# Edits to a nanobody against a CBS domain-containing protein from Acetobacteraceae

Target sequence, possibly a single domain of the protein: MSNRPMQEIITRRHPVTLPPEATVQEACQAMRQHGIGAILVTDPEGRLLGIFTGRDAVCRMLAEGRDPRATRLGEVMTAKPDCMPPRMRAIEALRLMRDGGFRHVPVVEGERLVGVVSRGDFQGSEQSRLEEESCLWERL

Starting nanobody: EVQLVESGGGLVQAGGSLRLSCAASGSISNIFAIGWYRQAPGKQRVVVASIRSSGSIYYSNSVKGRFTISRDNAKNTVYLQMNSLKPEDTAVYYCWLHELIPRDYWGQGTQVTVSS

Backbone model:
């Protein structure tokens, strides 16, 4: 069973960031251009302010009929998202995502953004172990 | 590497105008935006205006209608025309550039002082 630290998962990717005054359209274009499902929103010092995901685009924009050209990320992002340190183990991170109901988690060391992970970044061994844990709880 | 050099700051009476310039040099790729932030004494640095790589323009609410941002791509220069200046506009103004795979570049800043 792989129990890798998050550092090993995030070293292959760099997060894409935008300022809070960027539009939702700009965020979605960046997600498409880079093949990613989340944009991290940062302040001028590079500190994490929030996260905006493809799910947010569906639920907060399309479902609400909002104009992505006129809506700023600061208005619709998830502010102060739950984060994890790079030394956290992959199975712990996947458990956090399951328990919190979210698909993307920023990885932060101190105040410095070092990466972002999604459920798709985990291989079958971590996902299978977590599914086994979930089945036990559901039976009880 | 990118360098940003600001000019055009100074002392001006309320109601007056100033034009800031920011010359950009160096290797630039994947630009999201170039623009201006300002920092008043004892306060955090805040956005004033930016031009996106798409050509779209953003203004903060405090400067809309008074400030105009523009650029000259041939000269790699961004301008901020500041009209109807108020004492509240007194700050150090920083040129700023953001790349998508993130790197922020900052100028050294230029002081703007608006006297009453």
């Amino acid at each position: 069973m792989s129990n890798r630290p998050m550092q090993e998962i995030i070293t292959r990717r760099h997060p894409v960031t935008l300022p809070p005054e960027a539009t939702v359209q700009e965020a979605c274009q960046a997600m498409r251009q880079h093949g990613i499902g989340a944009i991290l929103v940062t302040d001028p010092e590079g500190r994490l302010l929030g996260i905006f995901t493809g799910r947010d685009a569906v639920c907060r924009m399309l479902a609400e009929g909002r104009d992505p050209r006129a809506t700023r990320l600061g208005e619709v992002m998830t502010a102060k998202p739950d984060c994890m340190p790079p030394r956290m183990r992959a199975i712990e991170a996947l458990r956090l995502m399951r328990d919190g109901g979210f698909r993307h988690v920023p990885v932060v060391e101190g105040e410095r953004l070092v990466g972002v992970v999604s459920r798709g970044d985990f291989q079958g061994s971590e996902q299978s172990r977590l599914e086994e844990e979930s089945c036990l709880w559901e039976r009880l | 590497e990118v360098q940003l050099v600001e000019s055009g700051g100074g002392l001006v009476q309320a109601g007056g105008s100033l034009r800031l310039s920011c010359a950009a040099s160096g290797s630039i790729s994947n630009i999201f935006a170039i623009g201006w932030y300002r920092q008043a004494p004892g306060k955090q640095r805040v956005v004033v205006a930016s031009i996106r790589s798409s050509g779209s323009i953003y203004y903060s609410n405090s400067v809309k209608g008074r400030f105009t941002i523009s650029r000259d791509n041939a000269k790699n220069t961004v301008y901020l025309q500041m009209n109807s200046l108020k004492p509240e506009d007194t700050a150090v103004y920083y040129c700023w550039l953001h790349e998508l795979i993130p790197r922020d570049y900052w100028g050294q800043g230029t002081q703007v002082t608006v006297s009453s």

The site on this CBS domain-containing protein comprises a strand (Val16 to Leu18), its flanking loops, a helical surface bearing Glu26 and His34, and loops carrying Pro44 and Arg72. The nanobody's CDR3 lies along the strand, CDR1 covers target Leu18 and Pro19, and CDR2 faces target Glu21 and Glu26.

Numbering is sequential along each chain and follows no antibody scheme; below, residues are the binder's unless labelled as the target's. All structures and effects on binding come from computational predictions, not measurements.

## Variant 1: methionine in place of Leu100, asparagine in place of Asp104

Together, these edits give higher predicted affinity than the starting design. Met100 keeps leucine's contacts with target Val16 and Leu18 and its backbone hydrogen bond to target Thr17, but loses target His34. Asn104 grazes the loop containing target Asp43, where shedding a negative charge may help, although neither edit is tested alone. Both are carried forward in the running best.

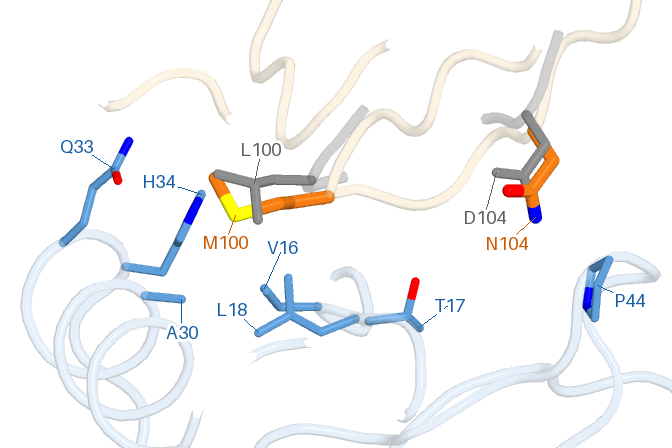
Met100 and Asn104 near target Val16, Thr17, Leu18 and Pro44, with old side chains gray, new ones orange and target residues blue. Each close-up shows one of several predicted models, with close polar atoms joined by dashes; the description keeps to bonds found in a majority of the models.

## Variant 2: isoleucine in place of Asn104

Isoleucine lowers predicted affinity relative to the running best. Like asparagine, it only brushes target Asp43, Pro44 and Gly46, while His98 gains contacts with target Leu18 and Pro19. A hydrophobic group probably finds little burial at this polar edge.

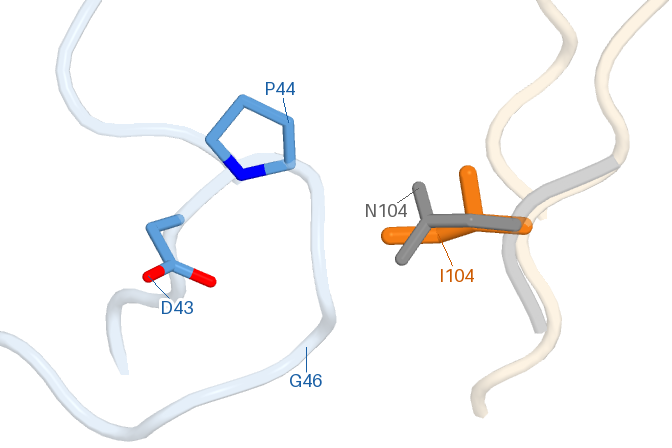
Isoleucine in place of Asn104, beside target Asp43, Pro44 and Gly46.

## Variant 3: glutamine in place of His98

Predicted affinity is much lower with glutamine, and no reliable complex emerges. His98 rests against target Thr17 and hydrogen-bonds to both its backbone and its side chain. Glutamine can also form hydrogen bonds, but may lack the geometry that the rigid ring provides.

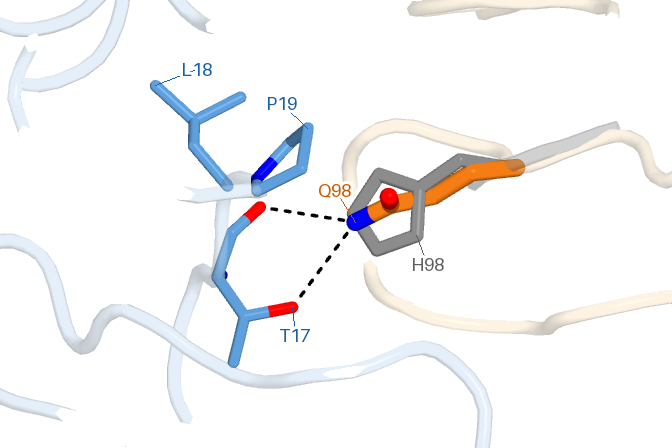
Glutamine in place of His98, with target Thr17, Leu18 and Pro19.

## Variant 4: leucine in place of Asn30, valine in place of Ile101

This pair sharply lowers predicted affinity. In the running best, Asn30 skims target Gln33 and His34, and Ile101 lies against target His14 and His34. The variant cannot be placed with confidence, so its contacts are unknown, as is each edit's share of the loss.

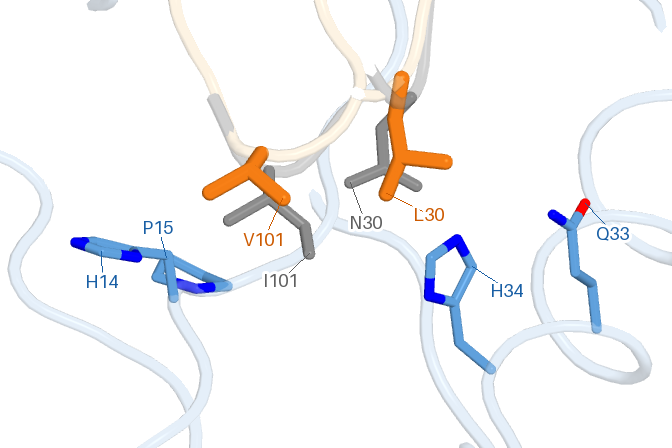
The new Leu30 and Val101, with target His14, Pro15, Gln33 and His34.

## Variant 5: aspartate in place of Tyr58

With aspartate, predicted affinity is far lower, and the binding arrangement becomes uncertain. The tyrosine ring lies against target Glu21. Aspartate removes that broad surface and would bring a negative charge near another, and both changes plausibly cost binding.

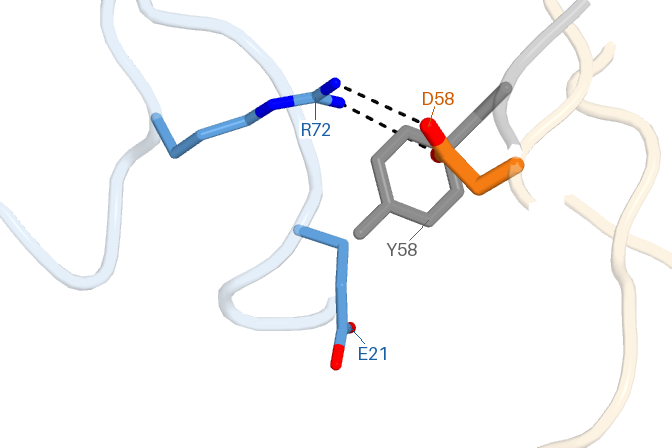
Aspartate in place of Tyr58, with target Glu21 and Arg72.

## Variant 6: glutamine in place of Asn30

The longer amide gives lower predicted affinity. Asparagine's light touch on target Gln33 and His34 disappears, with no lasting contact to replace it. The extra methylene may fit this part of CDR1 poorly.

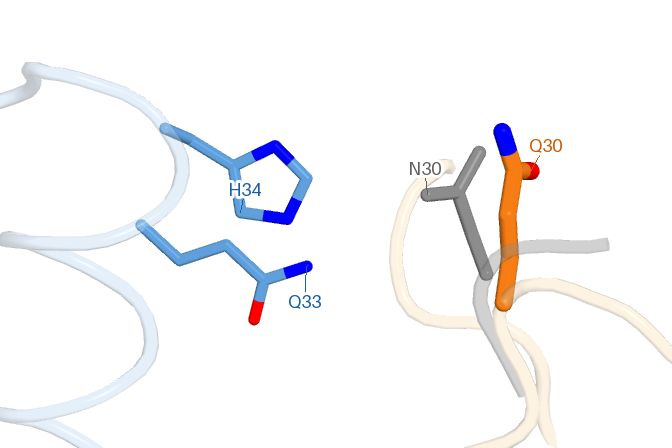
Glutamine in place of Asn30, with target Gln33 and His34.

## Variant 7: isoleucine in place of Asn30

Predicted affinity falls much lower with isoleucine, and no dependable pose is found. Asparagine's marginal contacts with target Gln33 and His34 hardly explain so large an effect. The shape of the binder's loop may instead favor a short, polar residue.

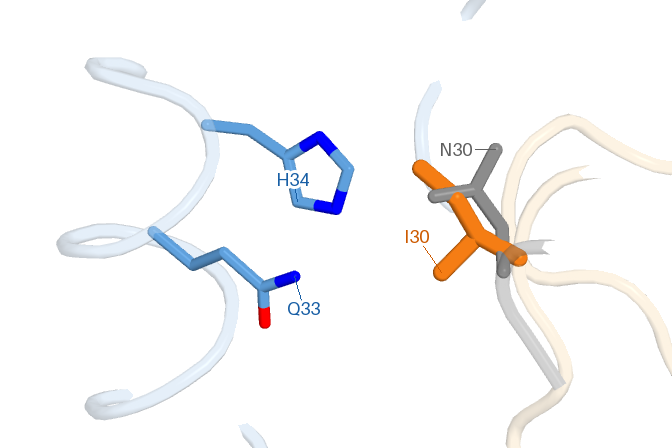
Isoleucine in place of Asn30, with target Gln33 and His34.

## Variant 8: lysine in place of Trp96, glutamate in place of Asn104

Introducing both charges lowers predicted affinity. Trp96 covers target Pro19, whereas Lys96 only grazes target Pro44. Glu104 sits at the fringe of target Glu45 and Gly46. Packing is also lost between His98 and target Thr17, and between Pro102 and target Pro15. The missing ring, repulsion from the acidic target loop, or both could be responsible.

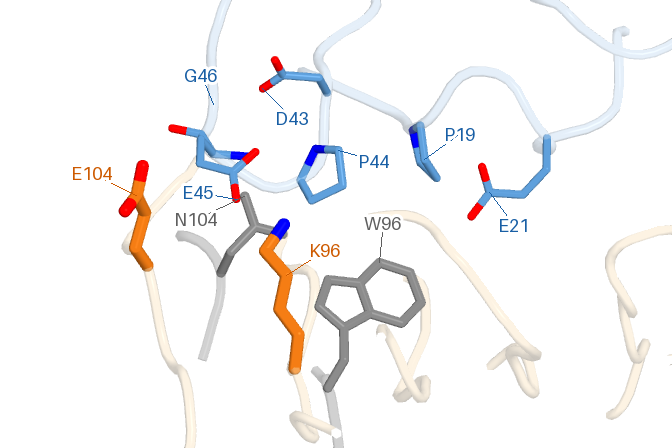
The new Lys96 and Glu104, with target Pro19, Asp43, Pro44 and Glu45.

## Variant 9: phenylalanine in place of Arg52

Predicted affinity is much higher with phenylalanine. Arginine's salt bridge to target Glu26 is lost, but the ring keeps contact with that residue and adds target Pro19, Glu21 and Ala22. Ser54 now lies against target Glu26 and the Ile57 backbone hydrogen-bonds to target Arg72, while Val47 leaves target Glu21. Despite its acidic residues, this patch offers nonpolar surface that apparently suits a flat ring. This variant becomes the running best.

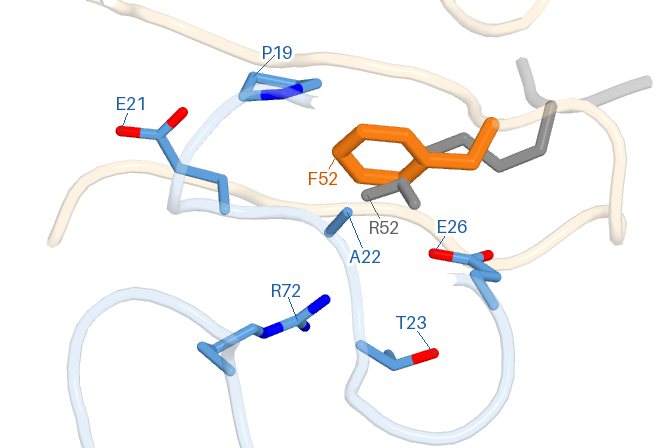
Phenylalanine in place of Arg52, with target Pro19, Glu21, Ala22 and Glu26.

## Variant 10: methionine in place of Ile34, phenylalanine in place of Tyr58

The two edits leave predicted affinity about level with the new running best and are not kept. Neither side chain at binder position 34 engages the target steadily. Phe58 preserves tyrosine's contacts with target Glu21 and Arg72, while Ile101 loses target His34.

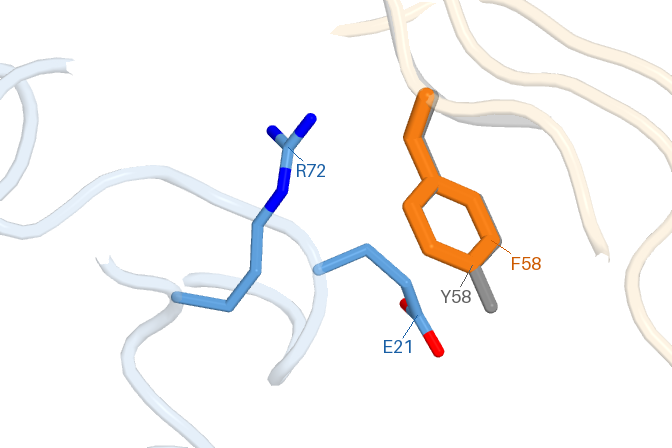
Phenylalanine in place of Tyr58, with target Glu21 and Arg72.

## Variant 11: phenylalanine in place of Tyr58

On its own, phenylalanine leaves predicted affinity essentially unchanged, so tyrosine stays. The ring still meets target Glu21 and Arg72, and Asn104 gains contact with target Pro44. The hydroxyl therefore appears dispensable.

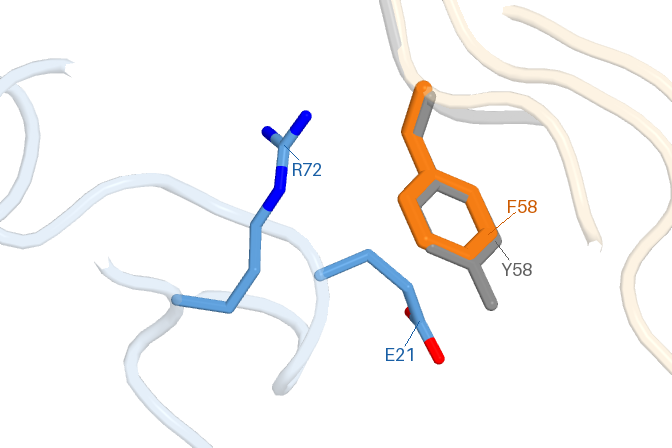
The new Phe58 beside target Glu21 and Arg72.

## Variant 12: aspartate in place of Asn30

Predicted affinity is about the same with aspartate, which is not adopted. Neither residue holds a target contact in this background, and Asn104 gains packing and a hydrogen bond at target Pro44 without evident benefit. Aspartate resembles asparagine in size, consistent with a preference for short, polar side chains here.

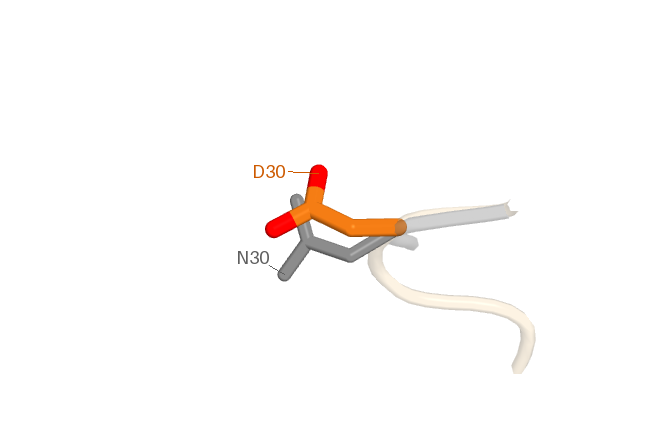
Aspartate in place of Asn30, with no target residue near enough to draw.

## Variant 13: phenylalanine in place of Tyr58, lysine in place of Glu99

This combination has lower predicted affinity. Phe58 again retains target Glu21 and Arg72, and its neutrality alone points to Lys99 as the likely cause. The contacts do not explain the loss: neither residue at position 99 steadily touches the target, and Met100 even gains target His34.

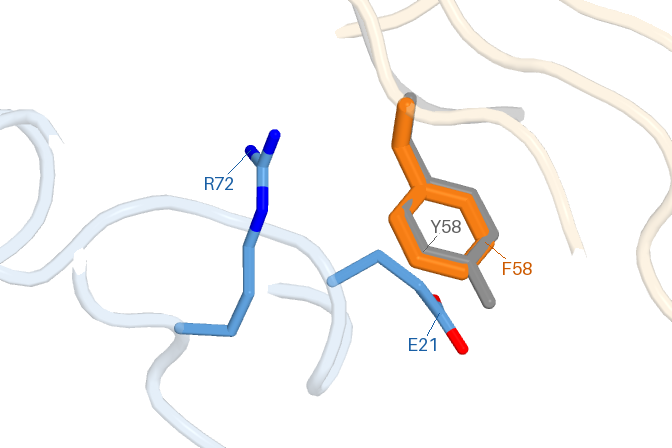
Phenylalanine in place of Tyr58, near target Glu21 and Arg72.

## Variant 14: glycine in place of Ser54

Glycine makes little difference to predicted affinity, and serine is retained. Ser54 contacts and hydrogen-bonds to target Glu26, which glycine scarcely reaches. That bond seems expendable, perhaps because Ser56 bonds to the same glutamate.

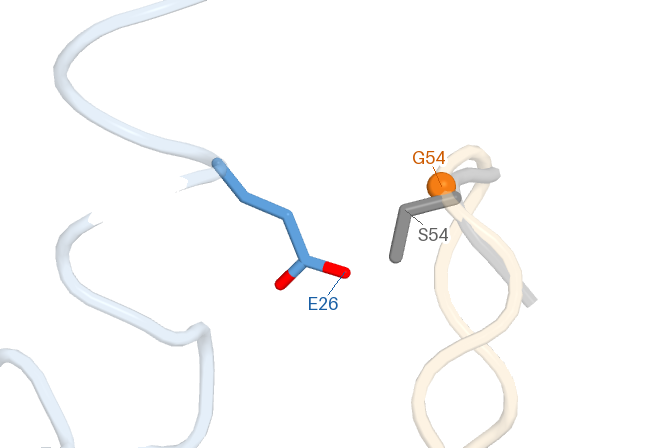
Glycine in place of Ser54, beside target Glu26.

## Variant 15: asparagine in place of Tyr58, valine in place of Ile101

Predicted affinity is far lower with these two smaller residues. Asn58 keeps target Glu21 but loses target Arg72, and Val101 keeps target His14 but loses target His34. Reduced coverage at either place could account for the drop. Both variants containing Val101 fare badly, but it is never tested alone.

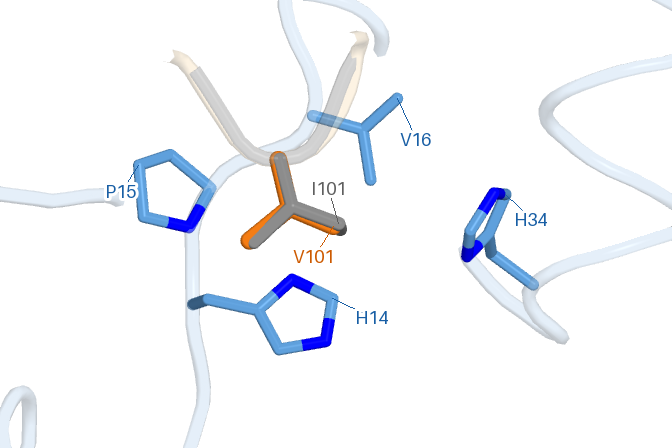
Valine in place of Ile101, with target His14, Pro15, Val16 and His34.

## Variant 16: aspartate in place of Asn30, glycine in place of Pro102

These edits lower predicted affinity. Position 30 remains away from the target, while glycine gives up proline's contacts with target Pro15 and Thr17. New contacts from Val47, Met100 and Asn104 do not compensate. Since Asp30 alone is neutral, the loss probably reflects proline's packing or its stiffening of CDR3.

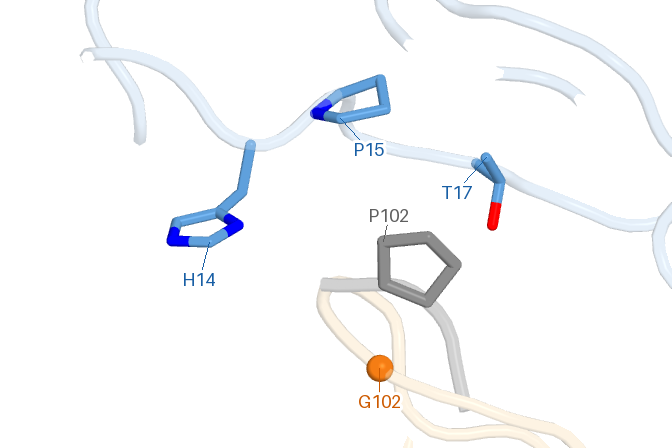
Glycine in place of Pro102, with target His14, Pro15 and Thr17.

## Variant 17: arginine in place of Ser56, lysine in place of Glu99

With both basic residues, predicted affinity is lower. Arg56 exchanges serine's hydrogen bond to target Glu26 for a salt bridge, contacts target Thr23 and bonds to the backbone of target Glu21. However, Phe52 loses target Pro19, Ser54 loses its packing against target Glu26, and Ile57 loses its bond to target Arg72. Arginine may disturb the fit of CDR2, but Lys99, which now brushes target Thr17, is already suspect and could explain the result.

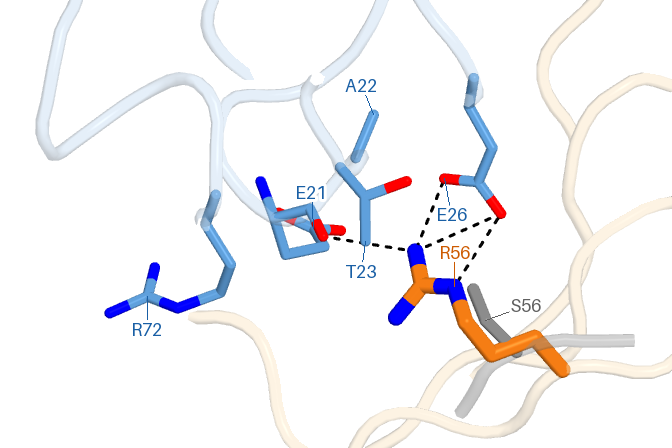
Arginine in place of Ser56, with target Glu21, Thr23 and Glu26.

## The final design and what the predictions favor

The best design overall is variant 9: EVQLVESGGGLVQAGGSLRLSCAASGSISNIFAIGWYRQAPGKQRVVVASIFSSGSIYYSNSVKGRFTISRDNAKNTVYLQMNSLKPEDTAVYYCWLHEMIPRNYWGQGTQVTVSS

It carries Phe52, Met100 and Asn104. Its predicted affinity is much higher than that of the starting design, and its interface is modelled with moderate confidence.

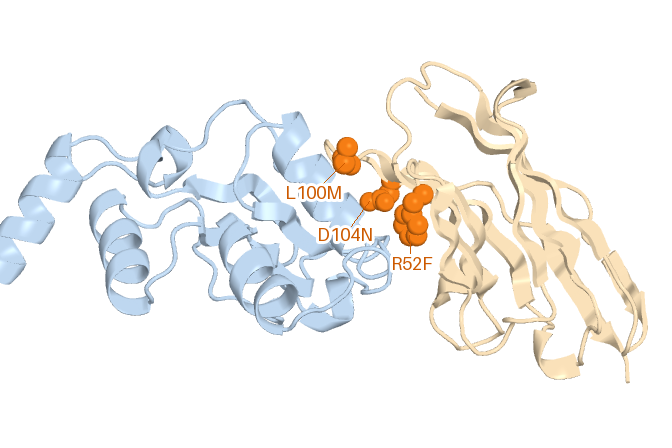
The final complex, with the target pale blue, the binder pale orange and side chains that differ from the start as orange spheres.

The predictions favor two aromatic rings in CDR2: phenylalanine at position 52, spread over target Pro19, Glu21, Ala22 and Glu26, and tyrosine or phenylalanine at 58, against target Glu21 and Arg72. In CDR3 they favor His98 bonded to target Thr17, Pro102 against target Pro15, and a hydrophobic residue at 100 whose backbone pairs with the target strand. Trp96 and Ile101 are worth retaining, although the evidence for them comes only from paired edits.

At the periphery, the predictions prefer a short, polar residue at 30, glutamate over lysine at 99, and asparagine over isoleucine at 104. They disfavor longer or hydrophobic side chains at 30, small polar ones at 58 and glycine at 102. An acidic target surface need not call for a basic partner: the largest predicted gain comes from trading a salt bridge for broader packing.